The target was a bacterial KTSC domain-containing protein, or possibly one domain of it. Its site combined beta strands, a helical stretch and adjoining loops, and the binder was a nanobody (VHH).

Target sequence: MRFEDVYFSKEDRYSIGLETDSGRYYISIPVSNGLVDYEEYYAIDTEQYKLFLGNKSAAIPFVEACRRHEHDDLLIQKPGTNRGTPV

Starting nanobody: EVQLVESGGGVVQPGGSLRLSCAASGFTFSKSVMYWYRQAAGIERELIASITWDGSTNYVKSVKGRFTISRDNSENTMYLQMNSLRAEDTGLYYCAKDGWDIDDEVPPDAPVELYWGQGTLVTVSS

This is the structural model for those sequences.
């Protein structure tokens, strides 16, 4: 897995990027379980990548749904037993 | 046909500076996301900087504050200003773009593919 960020939103705390081993675009969000901070990576398609890079506010509903665990089927890396919460 | 041609590489001492250029043709440069990658010997290419069509930039930690990516849409050229160079910056530097421009309609299941230049060599040696 090679996650390479293309865009970072400090205000809304997410990144958009490329996973170059499998050839997928992603949105990632920071999470913490109290021991470590890490990123959760959600696969997005090419049209979402283009839309979100061109209109940052368009990404917000998707990012918030990720924080509510409504896109767990899109997770590139499955969560472990001590899954963090969005920070 | 998409063409990306890097130039500006060379030999420089630690602490020195170089400016790389990526001349682009065969696509609408002003509507593309552009990337700089580098490849050290024995390692896979790694993304180091990106710039969107509207000029937003991102950098990896190892170069942030030392390297500056920029674009000149009137010249169809992307740049990388490299300051405070270190031995670890030695490698082959590539410019790259997505296979789609912002105006293209893209099937949802289309694979991610990047177009690559041929690379320009940067050597930082004492």
């Amino acid at each position: 897995m090679r996650f390479e960020d293309v865009y970072f939103s400090k205000e809304d705390r997410y990144s958009i990027g490329l996973e170059t081993d499998s050839g997928r675009y992603y949105i990632s969000i920071p999470v913490s379980n109290g021991l470590v901070d890490y990123e959760e990576y959600y696969a997005i398609d090419t049209e979402q990548y283009k839309l979100f890079l061109g209109n940052k506010s368009a990404a917000i509903p998707f990012v918030e749904a990720c924080r509510r665990h409504e896109h767990d089927d899109l997770l590139i890396q499955k969560p472990g037993t001590n899954r963090g919460t969005p920070v | 046909e998409v063409q990306l041609v890097e130039s500006g590489g060379g030999v420089v001492q630690p602490g020195g500076s170089l400016r790389l250029s990526c001349a682009a043709s065969g696509f609408t440069f002003s509507k593309s996301v552009m990337y700089w990658y580098r490849q050290a010997a024995g390692i896979e290419r790694e993304l180091i900087a990106s710039i969107t069509w509207d000029g937003s930039t991102n950098y990896v930690k190892s170069v942030k504050g030392r390297f500056t990516i920029s674009r000149d849409n009137s010249e169809n050229t992307m740049y990388l200003q490299m300051n405070s160079l270190r031995a670890e910056d030695t490698g082959l530097y590539y410019c790259a773009k997505d296979g789609w421009d912002i105006d293209d309609e893209v099937p949802p299941d289309a694979p991610v593919e990047l177009y690559w230049g041929q690379g320009t060599l940067v050597t930082v040696s004492s």

All structures and binding outcomes here were predicted by computer, not measured in an experiment. Numbering is sequential along each chain and follows no antibody scheme.

At the start, the nanobody's framework met target R2 and E4, CDR1 and CDR2 bridged the strands and helical stretch, and CDR3 reached from target G23 to K50. Each variant was made from the best design so far, called the parent, and only improvements were carried forward.

The predicted effect of D101K/I102S/L114F on affinity was strongly detrimental. In the parent's CDR3, D101 grazed target K50, I102 made a backbone hydrogen bond to that lysine, and L114 rested against target L18. The variant could not be placed reliably. Repulsion between lysines or crowding by phenylalanine was plausible, but neither was isolated.

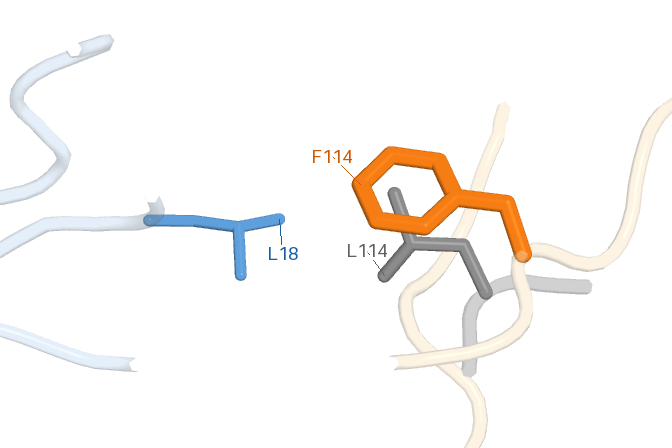
L114F beside target L18, with the old side chain gray, the new one orange and the target blue. These views use one predicted model apiece and draw its polar contacts as dashes; the text counts only contacts that most of the models share.

Bearing the D98K substitution, the binder was predicted to bind much less strongly. D98, in CDR3, had hydrogen-bonded to target Y25, and with lysine no dependable complex emerged. The longer, positive side chain probably could not replace the carboxylate as an acceptor for the tyrosine hydroxyl.

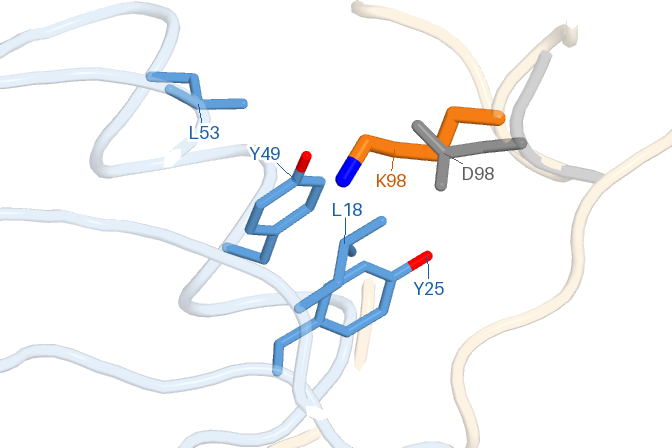
D98K overlaid on the parent's pose, with target L18, Y25, Y49 and L53.

The W53F variant was the stronger predicted binder and became the parent. Both rings at this CDR2 position lay against target L53 and G54, while binder S56 gained contact with target Y7. The smaller ring may have let the loop settle more snugly.

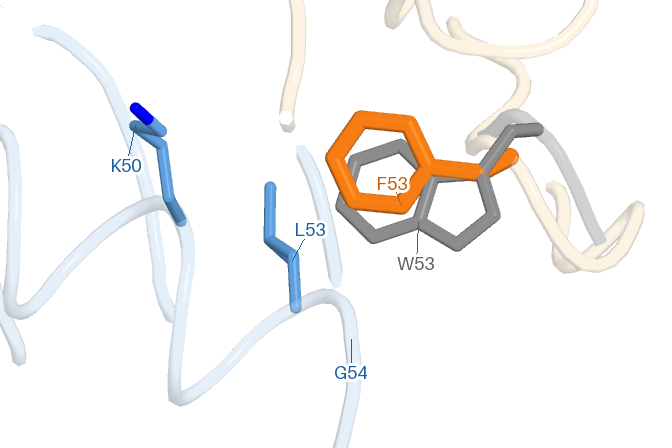
W53F beside target K50, L53 and G54.

The expected effect of T52I/G99Y/A110V on affinity was beneficial, and all three substitutions were kept. In CDR2, T52 had only brushed target L53 and K56, whereas isoleucine packed against Y7 and L53. In CDR3, position 99 still lacked a steady contact and position 110 still skimmed target T46, while V112 replaced L114 against target L18. Added hydrophobic packing at 52 was the simplest explanation, though it was not tested alone.

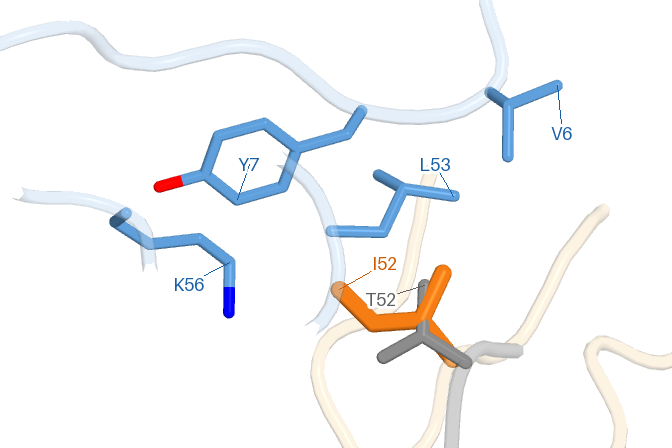
T52I among target V6, Y7, L53 and K56.

Bearing D98E/W100F/E105D in CDR3, the binder was predicted to bind less strongly. Position 98 switched its hydrogen bond from target Y25 to Y49. F100 kept tryptophan's packing against target Y25, T46, Y49 and K50 but, lacking the indole NH, lost its hydrogen bond to Y25. Position 105 stayed peripheral. Leaving Y25 without these polar partners may have been costly.

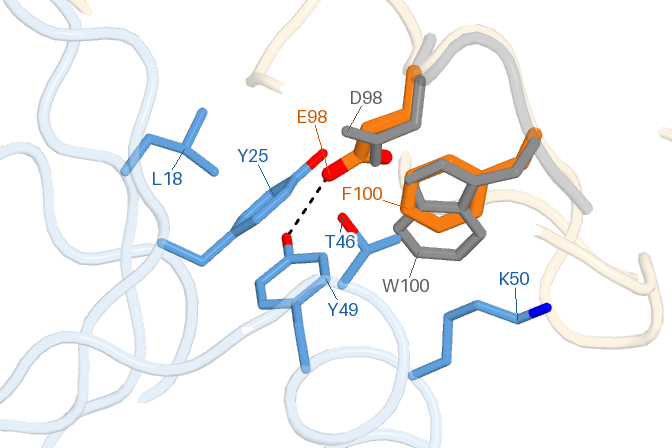
W100F/D98E with target L18, Y25, T46, Y49 and K50.

The I52V/D98E/W100F variant was a weaker binder than its parent in the prediction. The shorter V52 gave up packing against target Y7 and L53, and neither E98 nor F100 hydrogen-bonded to target Y25. Either loss could have contributed.

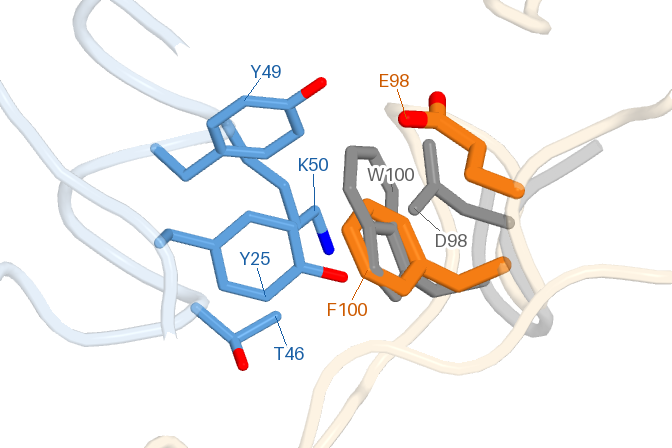
W100F/D98E with target Y25, T46, Y49 and K50.

The computed effect of S50M/D104Q/V106R on affinity was severely detrimental. In the parent, S50 of CDR2 sat against target V6 and hydrogen-bonded to its backbone. In CDR3, D104 and V106 made backbone hydrogen bonds to target K50 and E47, respectively, and V106 also leaned on T46. The variant's placement was uncertain, but methionine could not have supplied serine's hydroxyl.

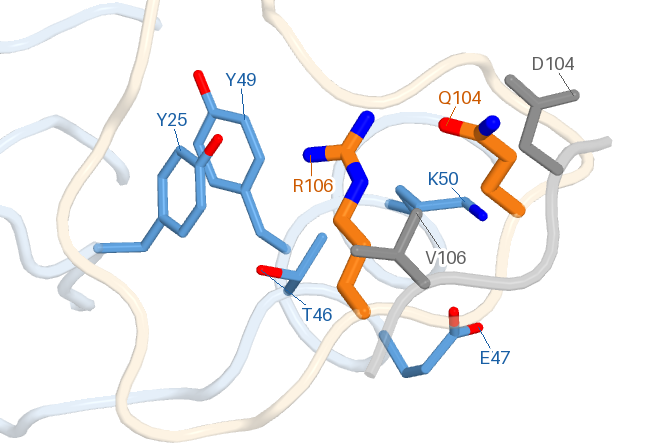
V106R/D104Q overlaid on the parent's pose, near target T46, E47 and K50.

Bearing Y35W/D54W/D104E, the binder was expected to bind far less strongly. Y35, in CDR1, had contacted target V6 and L18 and hydrogen-bonded to Y49, while D54, in CDR2, formed a salt bridge with target K56. The tryptophans removed that hydroxyl and that charge, which perhaps mattered more than lengthening the acid at 104. No trustworthy structure was available to settle this.

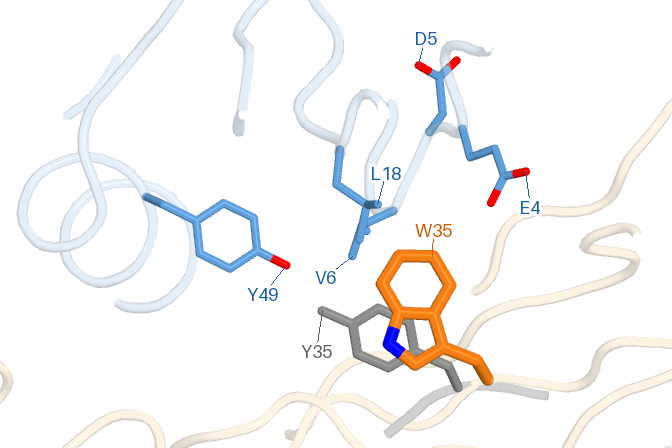
Y35W among target E4, D5, V6, L18 and Y49.

The D98E variant was predicted to be neither stronger nor weaker than the parent, and was set aside. Glutamate kept the hydrogen bond to target Y25 and added packing against it. Losses elsewhere, including binder W100's packing on that ring, may have offset the gain. Either acid appeared acceptable.

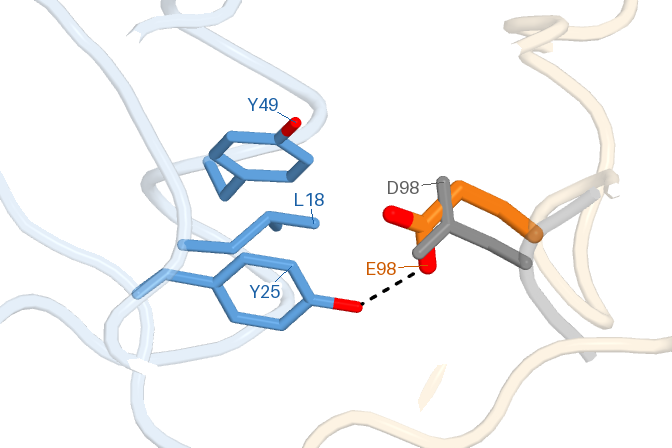
D98E beside target L18, Y25 and Y49.

No appreciable effect on affinity was expected from P108E, so the parent stood. This CDR3 proline had lightly touched target D45 and T46, and glutamate found no steady partner. Little seemed to depend on the side chain, although binder V112 lost contact with target L18.

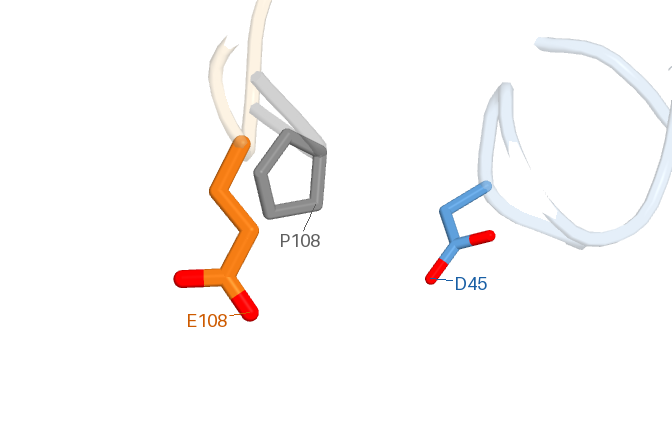
P108E near target D45.

Bearing the V112T substitution, the binder was predicted to bind much less strongly. This CDR3 valine had nestled against target L18, G23, R24 and Y25. Threonine kept the backbone pairing with G23 and added a hydrogen bond to it, but lost packing against L18 and R24. Binder D98 also lost its bond to target Y25. Since valine and threonine are similar in size, polarity was the likely problem.

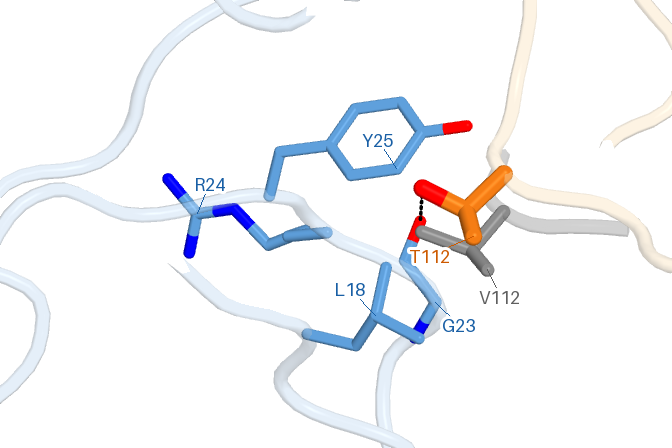
V112T among target L18, G23, R24 and Y25.

The D98V/W100M/P111Y variant was by far a weaker predicted binder than the parent. It removed the acid and the indole that had hydrogen-bonded to target Y25, along with a CDR3 proline grazing target G23. No reliable arrangement emerged, though losing both polar and aromatic contacts was a plausible cause.

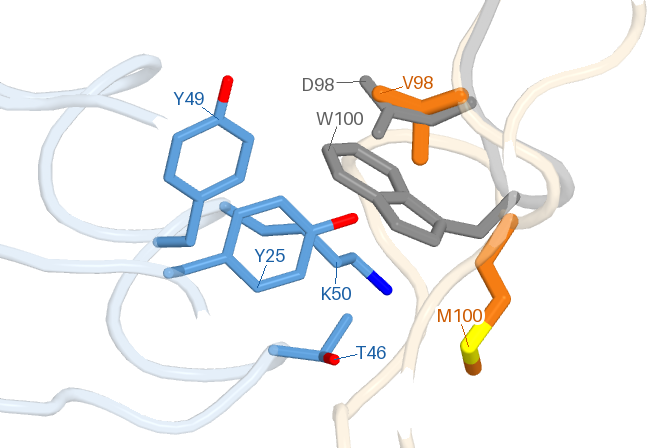
W100M/D98V overlaid on the parent's pose, with target Y25, T46, Y49 and K50.

The modelled effect of D54R/V110A/P111G on affinity was strongly detrimental. Arginine put a positive charge where aspartate had paired with target K56. Binder V110 and P111 had scarcely met the target, but glycine could have loosened CDR3. Without a credible complex, repulsion and flexibility both remained conjectures.

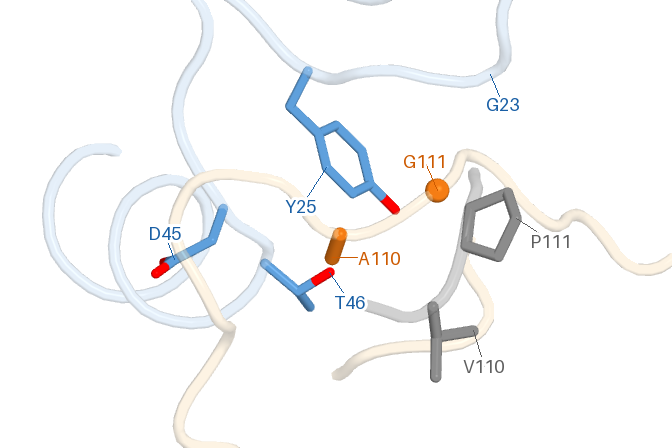
V110A/P111G overlaid on the parent's pose, with target G23, Y25, D45 and T46.

Bearing S50L/N58K/D104Q, the binder was expected to bind far less strongly. In the parent's CDR2, S50 and N58 hydrogen-bonded to the backbone of target V6 and D5, respectively. Replacing both may have undone recognition of that strand, although the variant's position was unresolved and the role of D104Q unknown.

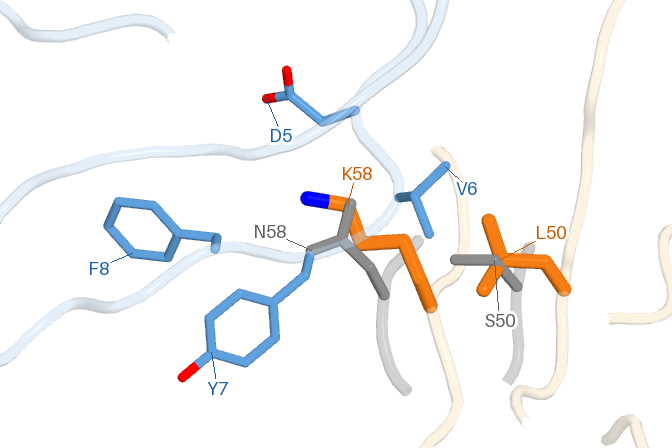
N58K/S50L beside target D5, V6, Y7 and F8.

The S50R/S56T/E105D variant was predicted to be a much weaker binder than the parent. It too had no convincing placement. The substitutions at S56, against target Y7, and at the peripheral E105 were conservative, so suspicion fell on the bulky arginine where serine had fitted against target V6.

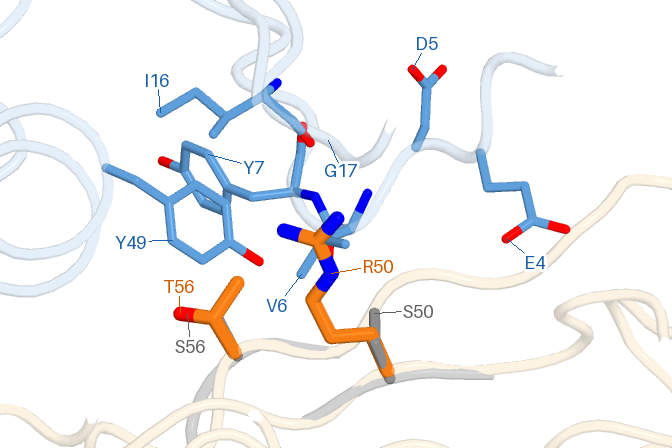
S50R/S56T overlaid on the parent's pose, near target E4, D5, V6 and Y7.

The predicted effect of S50L/V106S/P111L on affinity was severely detrimental. It removed the hydroxyl facing target V6, the valine against T46 and the proline near G23, leaving the complex undefined. Every variant that enlarged binder S50 fared this badly, but each carried other substitutions.

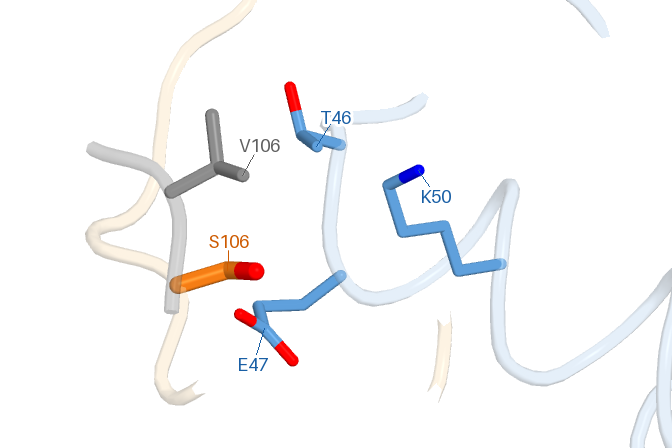
V106S beside target T46, E47 and K50.

Bearing F29I/D98E/W100F, the binder was predicted to bind more strongly, and these substitutions were kept. E98 hydrogen-bonded to target Y25 and packed against Y25 and Y49, while F100 left Y25 but stayed against T46, Y49 and K50. Binder V33, E44 and Y99 gained packing with target L53, R2 and T46, respectively. Unlike the earlier D98E/W100F variants, this one preserved the bond from position 98 to Y25, which may have mattered. Position 29, in CDR1, had no steady target contact before or after, so the contacts did not explain its role.

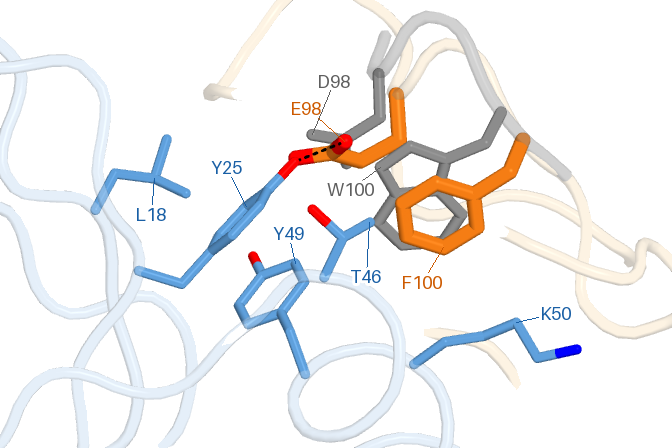
W100F/D98E among target L18, Y25, T46, Y49 and K50.

The best design thus carried F29I/T52I/W53F/D98E/G99Y/W100F/A110V and was predicted to bind far better than the starting nanobody.

Final sequence: EVQLVESGGGVVQPGGSLRLSCAASGFTISKSVMYWYRQAAGIERELIASIIFDGSTNYVKSVKGRFTISRDNSENTMYLQMNSLRAEDTGLYYCAKEYFDIDDEVPPDVPVELYWGQGTLVTVSS

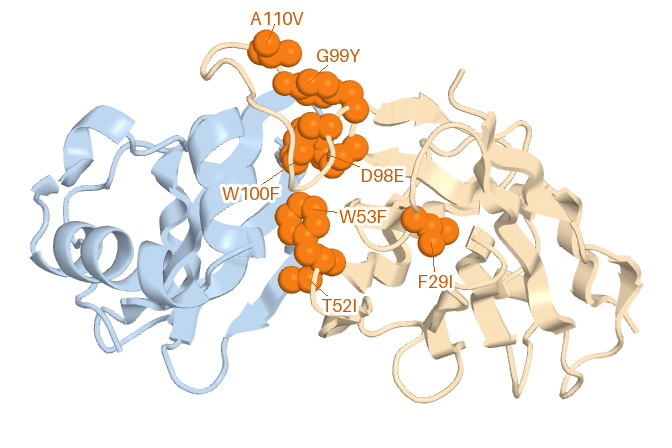
The final complex, with the target pale blue, the binder pale orange and side chains changed from the start as orange spheres.

Overall, the predictions favored hydrophobic packing framed by well-placed polar groups. Single substitutions gave the clearest lessons: phenylalanine over tryptophan at binder 53 against target L53 and G54, an acid over lysine at 98 facing target Y25, and valine over threonine at 112 against target G23 to Y25. Combined substitutions more tentatively supported binder isoleucine at 52, an aromatic ring at 100, tyrosine at 35, valine at 106, small hydrogen-bonding residues at 50 and 58, and aspartate at 54 opposite target K56. The predictions argued against bulk beside target V6, reversing the binder's charge at 54 or 98, and leaving target Y25 without a hydrogen-bonding partner.